Mutating a minibinder against the NgoFVII B3-like domain protein

The target is the bacterial restriction endonuclease type II NgoFVII C-terminal B3-like DNA-binding domain-containing protein.

Target sequence: MAELTLLTANGRMHSTGGLNWGSNALNHTRPYDSYIPIHIGFIRANPGLIDRKPPVQRILYFHWDDGTVMEVLFEGDGPDGYPKQIASAHHKDILGKYLRNRLGLPLNRRIEMADLISYGRTTVTIERIDALNYNVDFSV

Starting binder sequence: MTKEEKKLLKFAAKTFDEMVEDPPHYDPDDPMDRGTFKAIAEVFGMTFRELKKEFRKKVKELKQ

Computed backbone of the complex, before any changes:
């Protein structure tokens, strides 16, 4: 099991990425589009947890602590053929809406660092079940 | 410059600085990031090539 940060690699809340990806006024995004970053330091610290990107992108499954099963993609071009972020499959705002609901926040605003601190964590706990399935815990 | 143009410039500058501070996540050659970098370049009055060079320069400077 490992702690996967919701923040930038330097521990800062994103303004136009991560949980606030949909706040990027410079690009065509839906308002609540979100991703969880997969920093290269996390991959290196947790061998075997995150695979390099396969030739054909594959839907993976997050089994959240509240019983929610979410289809996700490990996407983006990180170092050494690794993905760089996790987004919900089909629509990127599924993850963003889900996490906002878990945080008890209205869907119509930016997430702030204080929201995560008040909630009680800035990470999710992630565990690999098999090639396609992960347990993910966002409970406090 | 109009009020809207000033607001967009401020937002683009903030976004650019934040992307510089989170390497190697942001890469102008990653298709996922390309649109944002091109939009920043347009707001800054730079070509995409010029912005990529500036981005890589700034990232290198933060590495010390």
């Amino acid at each position: 099991m490992a702690e996967l940060t919701l923040l930038t690699a330097n521990g800062r809340m994103h303004s136009t990425g991560g949980l606030n990806w949909g706040s990027n006024a410079l690009n065509h995004t839906r308002p609540y589009d979100s991703y969880i970053p997969i920093h290269i330091g996390f991959i290196r610290a947790n061998p075997g947890l995150i695979d390099r990107k396969p030739p054909v992108q594959r839907i993976l499954y997050f089994h959240w602590d509240d019983g929610t099963v979410m289809e996700v993609l490990f996407e983006g071009d990180g170092p050494d053929g690794y993905p760089k972020q996790i987004a919900s499959a089909h629509h990127k705002d599924i993850l963003g809406k889900y996490l906002r609901n878990r945080l008890g926040l209205p869907l119509n605003r930016r997430i702030e660092m204080a929201d995560l601190i008040s909630y009680g964590r800035t990470t999710v706990t992630i565990e690999r079940i098999d090639a396609l399935n992960y347990n993910v815990d966002f409970s406090v | 410059m109009t009020k809207e143009e000033k607001k967009l410039l401020k937002f683009a500058a903030k976004t650019f600085d934040e992307m510089v501070e989170d390497p190697p996540h942001y890469d102008p050659d990653d298709p996922m990031d390309r649109g944002t970098f091109k939009a920043i370049a347009e707001v800054f009055g730079m070509t995409f090539r010029e912005l990529k060079k500036e981005f890589r320069k700034k990232v290198k400077e933060l590495k010390q």

All structures and binding outcomes here are computed predictions, not laboratory measurements.

1. In the starting design, the first parent, binder Glu18 hydrogen bonds to target Ser15, and binder Ile40 rests against target Leu26. Which way does predicted binding move on mutating glutamate 18 to glutamine and isoleucine 40 to serine?

Result: Downward; predicted binding deteriorates, and the parent stays. Gln18 keeps the hydrogen bonds and adds contact with target His14, but Ser40 hardly reaches Leu26. Lost hydrophobic packing is the likelier cause, though neither mutation is tested alone.

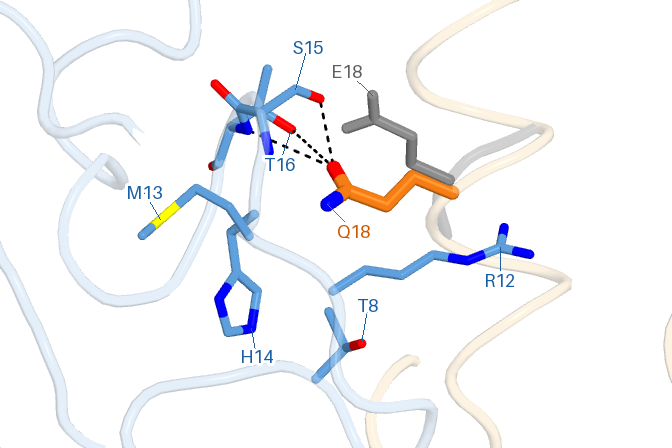
Glutamate 18 to glutamine, with the old side chain gray, the new one orange and target residues, including His14 and Ser15, blue. Throughout, dashed lines are the polar contacts of just the one model drawn; the description keeps to bonds found in a majority of the models.

2. Binder Asp22 touches target Thr8 and hydrogen bonds to the Ala9 backbone, while binder Asp30 bonds to the backbone of target Asp77 and forms a salt bridge with target Lys84. Is changing aspartate 22 to arginine and aspartate 30 to histidine predicted to improve on the parent?

Result: No, it is a large predicted step backward, and both mutations are dropped. The binder cannot be placed reliably, so its new contacts are unknown. Removing acids near target Arg12 and Lys84 may spoil the charge match.

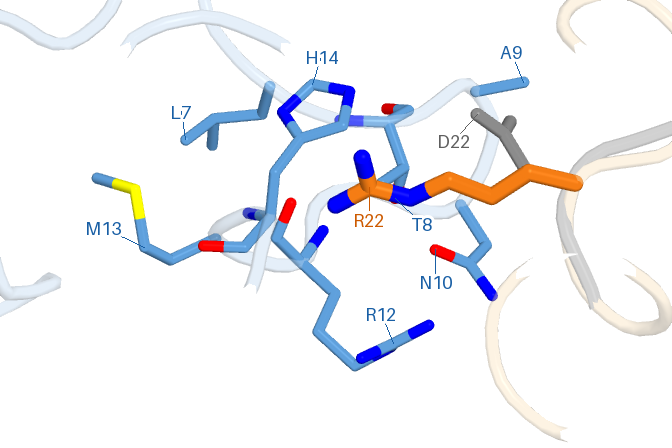
Aspartate 22 to arginine, overlaid on the parent's pose, with target Thr8, Ala9 and Arg12.

3. Binder Tyr26 hydrogen bonds to target Tyr35, and binder Met32 lies against target Trp21, Glu75, Gly76 and Gln85. Does mutating tyrosine 26 to phenylalanine and methionine 32 to arginine make the binder stickier?

Result: No, it is predicted to be far less sticky, so the parent stands. No dependable bound structure emerges. Phenylalanine lacks the hydrogen-bonding hydroxyl, and arginine puts a charge where a nonpolar chain sat; either could be responsible.

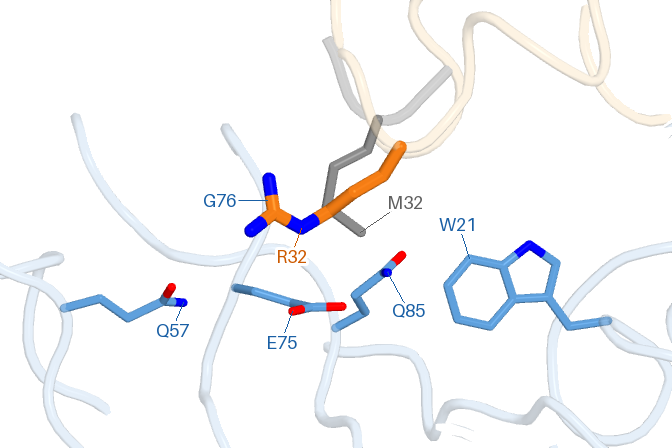
Methionine 32 to arginine, with target Trp21, Glu75, Gly76 and Gln85.

4. Binder Pro24 sits against target Ile40 and Pro79, and binder Asp30 engages target Asp77 and Lys84. Should a design with proline 24 to histidine and aspartate 30 to alanine bind worse than the parent?

Result: No, predicted binding is about the same, and the parent is retained. His24 keeps proline's partners, Ala30 makes no lasting contact, and binder Glu21 and Asp22 lose contacts along target Thr8 to Asn10. New packing of binder Lys14 on target Ser15 and binder Met32 on target Lys84 may compensate.

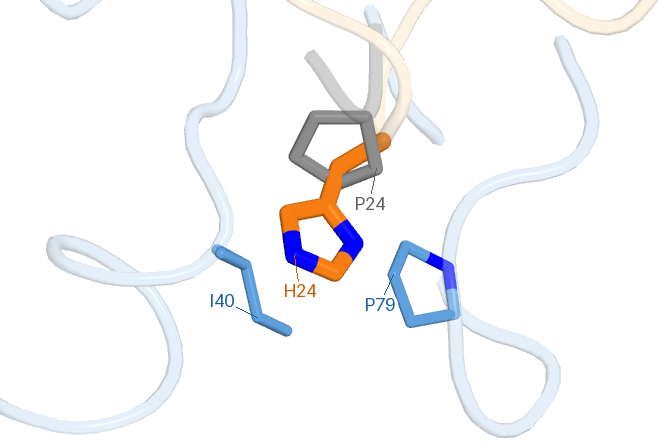
Proline 24 to histidine, with target Ile40 and Pro79.

5. Binder Glu18 hydrogen bonds to target Ser15, and binder Asp22 to the backbone of target Ala9. Does binding rise after mutating glutamate 18 to tyrosine and aspartate 22 to tyrosine?

Result: No, predicted binding falls sharply, and the design is set aside. Its placement is too uncertain to read contacts from. Two bulky rings may fit poorly along a target loop that the acids engage through hydrogen bonds.

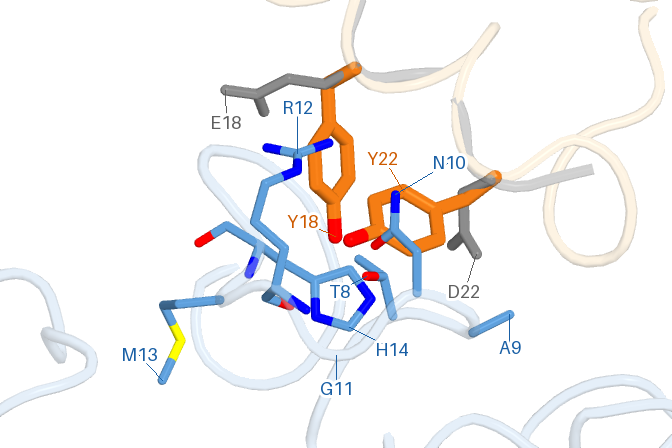
Glutamate 18 and aspartate 22 to tyrosine, overlaid on the parent's pose, with target Thr8 through His14.

6. Binder Met32, in the loop before the second helix, touches target Trp21, Glu75, Gly76 and Gln85. Does methionine 32 to leucine tighten or loosen the modelled complex?

Result: It tightens the modelled complex, and this design becomes the parent. Leu32 keeps all those partners except Trp21, so added contact does not explain the gain. Leucine is less flexible than methionine and may pay a smaller price for settling onto this patch.

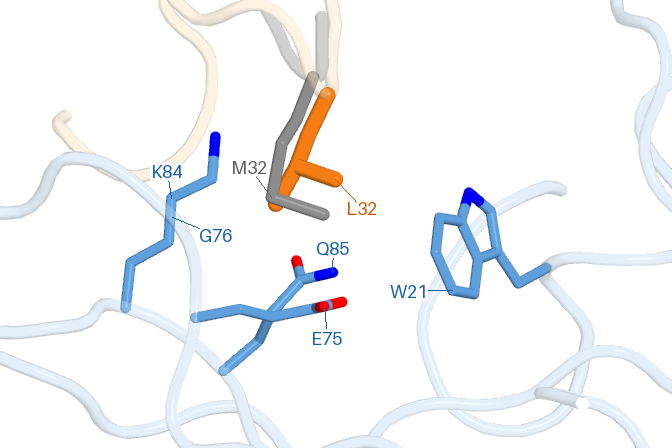
Methionine 32 to leucine, with target Trp21, Glu75, Gly76 and Gln85.

7. Binder Ala39, in the second helix, touches target Leu26, while binder Lys57, in the third, has no stable target contact. In which direction, if any, do alanine 39 to lysine and lysine 57 to arginine shift binding?

Result: Upward; predicted binding improves, and both mutations are carried forward. Lys39 still meets Leu26, binder Thr36 now joins it there, and Arg57 stays out of the interface. Lysine's long hydrocarbon stem may help enclose the leucine, although the credit cannot be divided between the mutations.

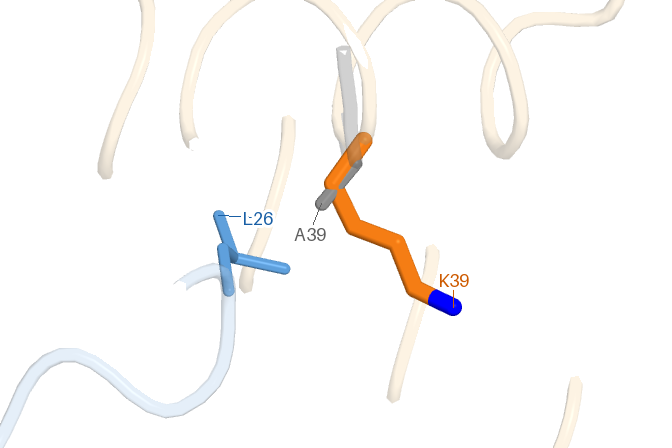
Alanine 39 to lysine, with target Leu26.

8. Binder Asp30 pairs with target Lys84 and hydrogen bonds to the backbone of target Asp77, close to that residue's negative charge. Is aspartate 30 to glutamate predicted to be an improvement on the parent?

Result: No, the prediction is a step backward, and aspartate stays. Glu30 preserves those interactions and adds packing against target Gly76 and Lys84, so the contacts offer no clear explanation. The longer chain may be awkward to accommodate in this version of the binder loop.

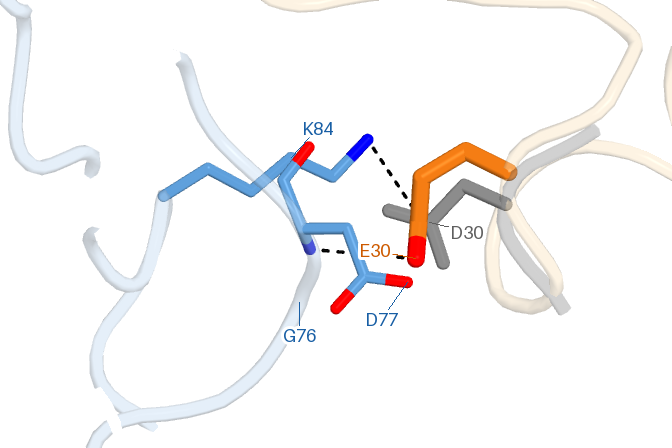
Aspartate 30 to glutamate, with target Gly76, Asp77 and Lys84.

9. Binder Pro24 contacts target Ile40 and Pro79, and binder Leu32 contacts target Glu75, Gly76 and Gln85. Do proline 24 to tyrosine and leucine 32 to phenylalanine make the binder stickier?

Result: No, it is predicted to be about equally sticky, and neither mutation is kept. Tyr24 has proline's partners, while Phe32 trades Gln85 for target Trp21. The binder's first helix gains packing through Leu8 and Phe11, but its Glu21 and the adjoining Asp22 lose hydrogen bonds, so the changes may cancel.

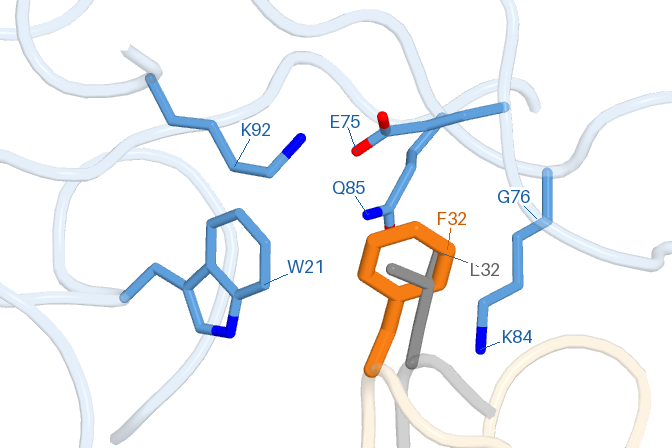
Leucine 32 to phenylalanine, with target Trp21, Glu75, Gly76 and Gln85.

10. Binder Phe11 lies against target Thr16, Ala25 and Leu26, while binder Gly35 only grazes target Leu26 and Asn27. Should phenylalanine 11 to tyrosine with glycine 35 to threonine bind worse than the parent?

Result: Yes, it is expected to bind worse, and the parent remains. Tyr11 keeps only Ala25, and Thr35 just brushes Asn27. The added hydroxyl may push the ring out of its seat, though threonine could also disturb the second helix.

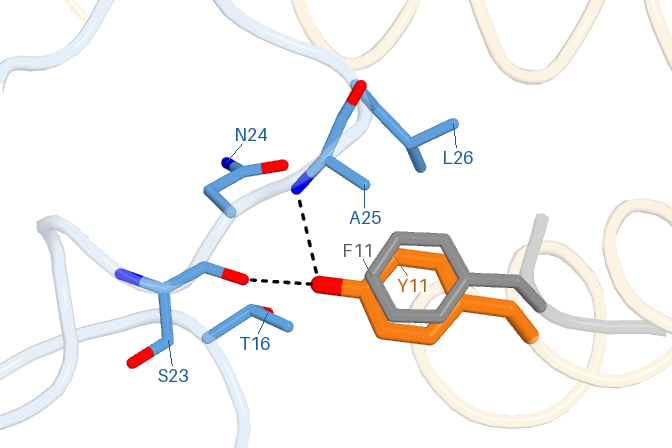
Phenylalanine 11 to tyrosine, with target Thr16, Ala25 and Leu26.

11. Binder Asp27, in the loop, makes only glancing contact with target Lys84. Does binding rise after aspartate 27 to asparagine?

Result: No, predicted binding stays flat, and the parent is unchanged. Asn27 skims target Asp77 and Lys84, and binder Asp30 picks up contact with target Gly76. The charge at this peripheral position appears to matter little.

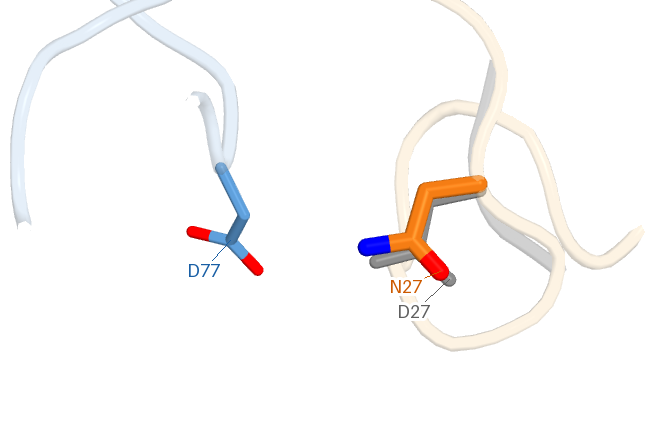
Aspartate 27 to asparagine, with target Asp77.

12. Binder Glu18 both touches and hydrogen bonds to target Ser15, while binder Asp22 meets target Thr8 and the Ala9 backbone. Do glutamate 18 to aspartate and aspartate 22 to serine tighten or loosen the modelled complex?

Result: They loosen the modelled complex greatly and are discarded. Asp18 keeps a hydrogen bond to Ser15 but loses the packing, and Ser22 gives up the Ala9 bond and scarcely reaches Thr8. Shortening both side chains at once probably weakens the hold on this target loop.

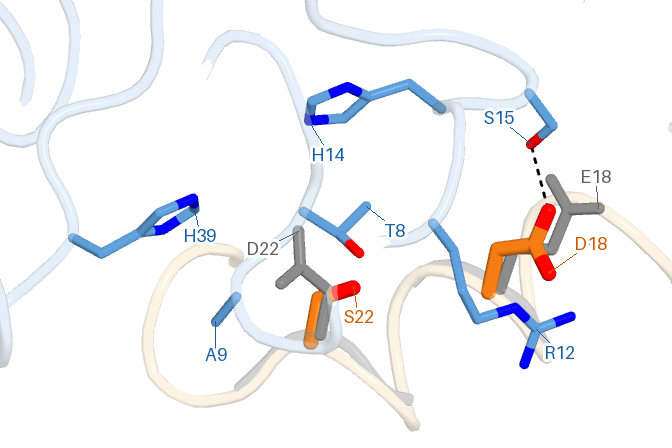
Glutamate 18 to aspartate and aspartate 22 to serine, with target Thr8, Ala9, Arg12 and Ser15.

13. Binder Tyr26 hydrogen bonds to target Tyr35, and binder Leu32 covers target Glu75, Gly76 and Gln85. Which way does binding move with tyrosine 26 to glutamate and leucine 32 to methionine?

Result: Downward; predicted binding deteriorates severely, and the parent stays. Met32 regains target Trp21, but Glu26 has little contact with Tyr35, and binder His25 also loses its hydrogen bond to that residue. Restoring methionine undoes an earlier gain, and the disruption around Tyr35 plausibly adds to the damage.

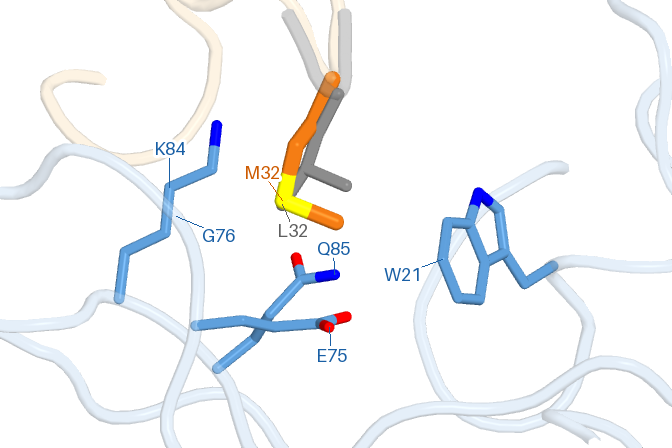
Leucine 32 to methionine, with target Trp21, Glu75, Gly76 and Gln85.

14. Binder Pro23 has no persistent target contact, and its neighbour Pro24 rests on target Ile40 and Pro79. Is proline 23 to glycine with proline 24 to glutamate predicted to improve on the parent?

Result: Yes, it is a predicted improvement and becomes the parent. Glu24 touches target Ala9 and hydrogen bonds to the backbone of target Ile40. Binder Glu21 gains packing on target Arg12, while binder Asp22 loses its Ala9 bond. Removing two rigid prolines may let the loop reposition so that glutamate can reach the backbone, but neither mutation is isolated.

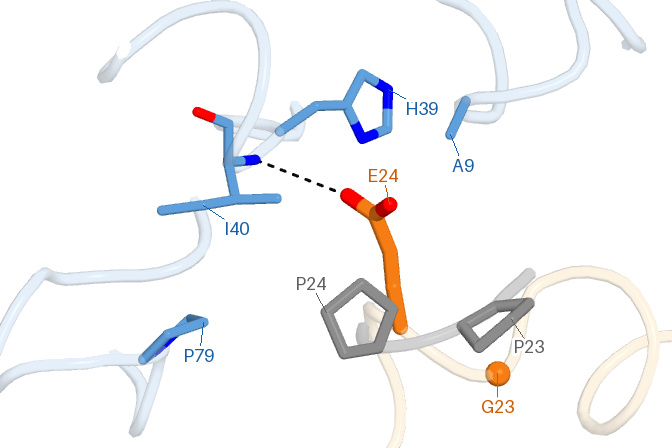
Proline 23 to glycine and proline 24 to glutamate, with target Ala9, His39, Ile40 and Pro79.

15. Binder Asp33, at the start of the second helix, forms a salt bridge with target Lys84. Does aspartate 33 to tryptophan make the binder stickier?

Result: No, it is computed to be far less sticky, and aspartate is kept. Trp33 lies against target Trp21 and Tyr35, but the salt bridge is gone, and binder Asp30 shifts its packing from target Asp77 to Lys84. Aromatic contact apparently cannot replace the charge pair, and the ring's bulk may also crowd the site.

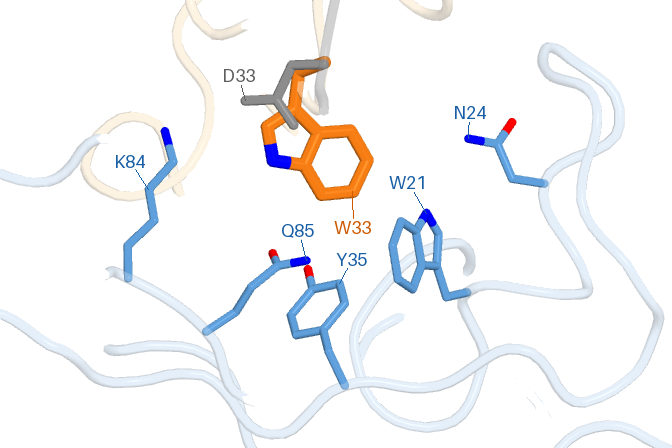
Aspartate 33 to tryptophan, with target Trp21, Tyr35 and Lys84.

16. Binder His25 nestles against target Tyr35 and Lys84, hydrogen bonding to Tyr35, Gln85 and, through its own backbone, Lys84. Binder Lys39 touches target Leu26. Should histidine 25 to aspartate with lysine 39 to valine bind worse than the parent?

Result: Yes, predicted binding is worse, so neither mutation is adopted. Val39 still meets Leu26, but Asp25 moves to target Thr8, Ala9 and His14. Binder Asp22 gains polar contacts, including a salt bridge to target Arg12, while binder Glu24 loses its bond to target Ile40. The rearranged loop seems a poor exchange for histidine's network.

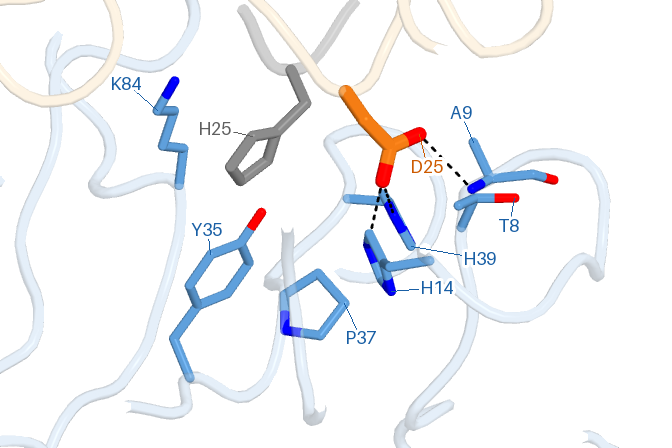
Histidine 25 to aspartate, with target Thr8, Ala9, His14, Tyr35 and Lys84.

17. Binder Asp30 and Asp33 both form salt bridges with target Lys84, and Asp30 also contacts target Asp77. Does binding rise after aspartate 30 to glutamate and aspartate 33 to glutamate?

Result: No, predicted binding stays level, and the parent is retained. Both salt bridges survive and Glu30 adds packing, while binder Leu32 loses target Gly76 and Gln85. Preserving the charges probably makes the pair tolerable. Glu30 alone was unfavorable in design 8, so its effect seems to depend on residue 33 or on the since-altered loop.

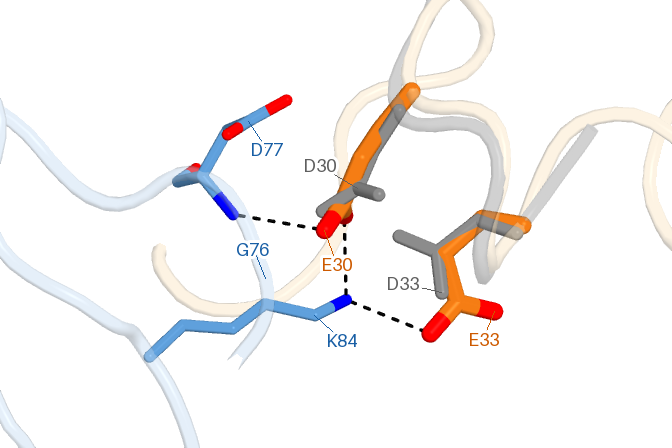
Aspartates 30 and 33 to glutamate, with target Gly76, Asp77 and Lys84.

18. Binder His25 links target Tyr35, Lys84 and Gln85. Does histidine 25 to aspartate, on its own, tighten or loosen the modelled complex?

Result: It loosens the modelled complex, and histidine stays. Asp25 again turns to target Thr8, Ala9 and His14, and binder Asp22 again pairs with target Arg12. Binder Glu24 loses its bond to target Ile40, and binder Phe11 loses target Thr16. This mutation is therefore enough to cause a setback like that of design 16, probably because aspartate cannot reproduce the ring's combination of packing and hydrogen bonding.

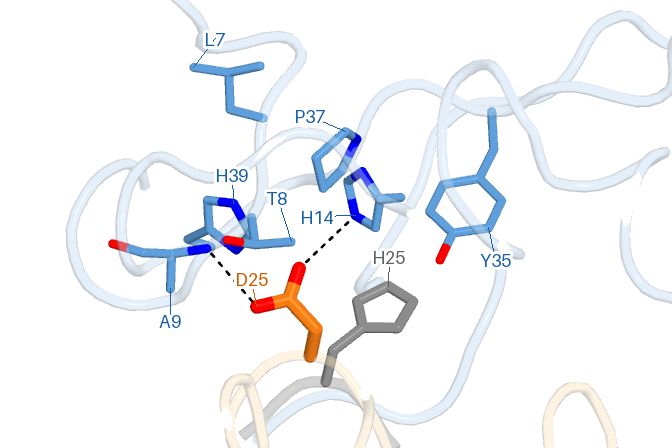
Histidine 25 to aspartate, with target Thr8, Ala9, His14 and Tyr35.

The best design overall is design 14, which has a confidently modelled interface and is predicted to bind far better than the start. It carries proline 23 to glycine, proline 24 to glutamate, methionine 32 to leucine, alanine 39 to lysine and lysine 57 to arginine.

Final binder sequence: MTKEEKKLLKFAAKTFDEMVEDGEHYDPDDPLDRGTFKKIAEVFGMTFRELKKEFRRKVKELKQ

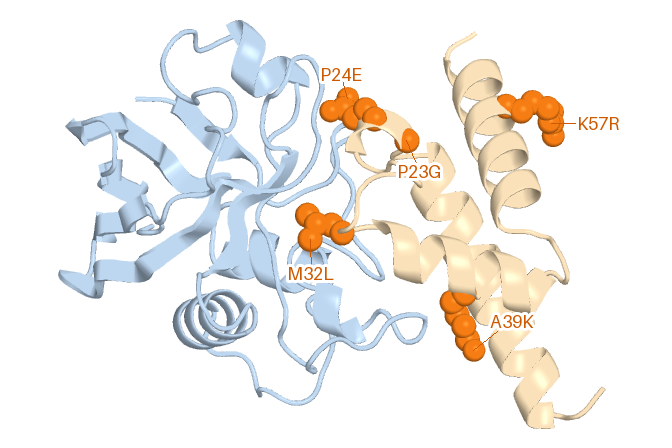
The whole final complex, with the target pale blue, the binder pale orange and side chains that differ from the start as orange spheres.

The predictions favor a binder that surrounds target Leu26 with nonpolar surface, here from binder Phe11, Ala12, Thr15, Thr36, Lys39 and Ile40. Around target Tyr35, Lys84 and Gln85, they favor histidine at binder position 25, leucine at 32 and an acid at 33; the acid at 30 also pairs with Lys84 but appears more dispensable. Along the target loop from Thr8 to Ser15, they favor keeping binder Glu18, Glu21 and Asp22, followed by Gly23 and Glu24 in place of two prolines.

The predictions disfavor aspartate at binder position 25, tryptophan at 33 and lengthening the acid at 30 alone. On the weaker evidence of paired mutations, they also disfavor enlarging or shortening residues 18 and 22 together, arginine at 22 or 32, replacing Tyr26, and placing tyrosine at 11 or serine at 40.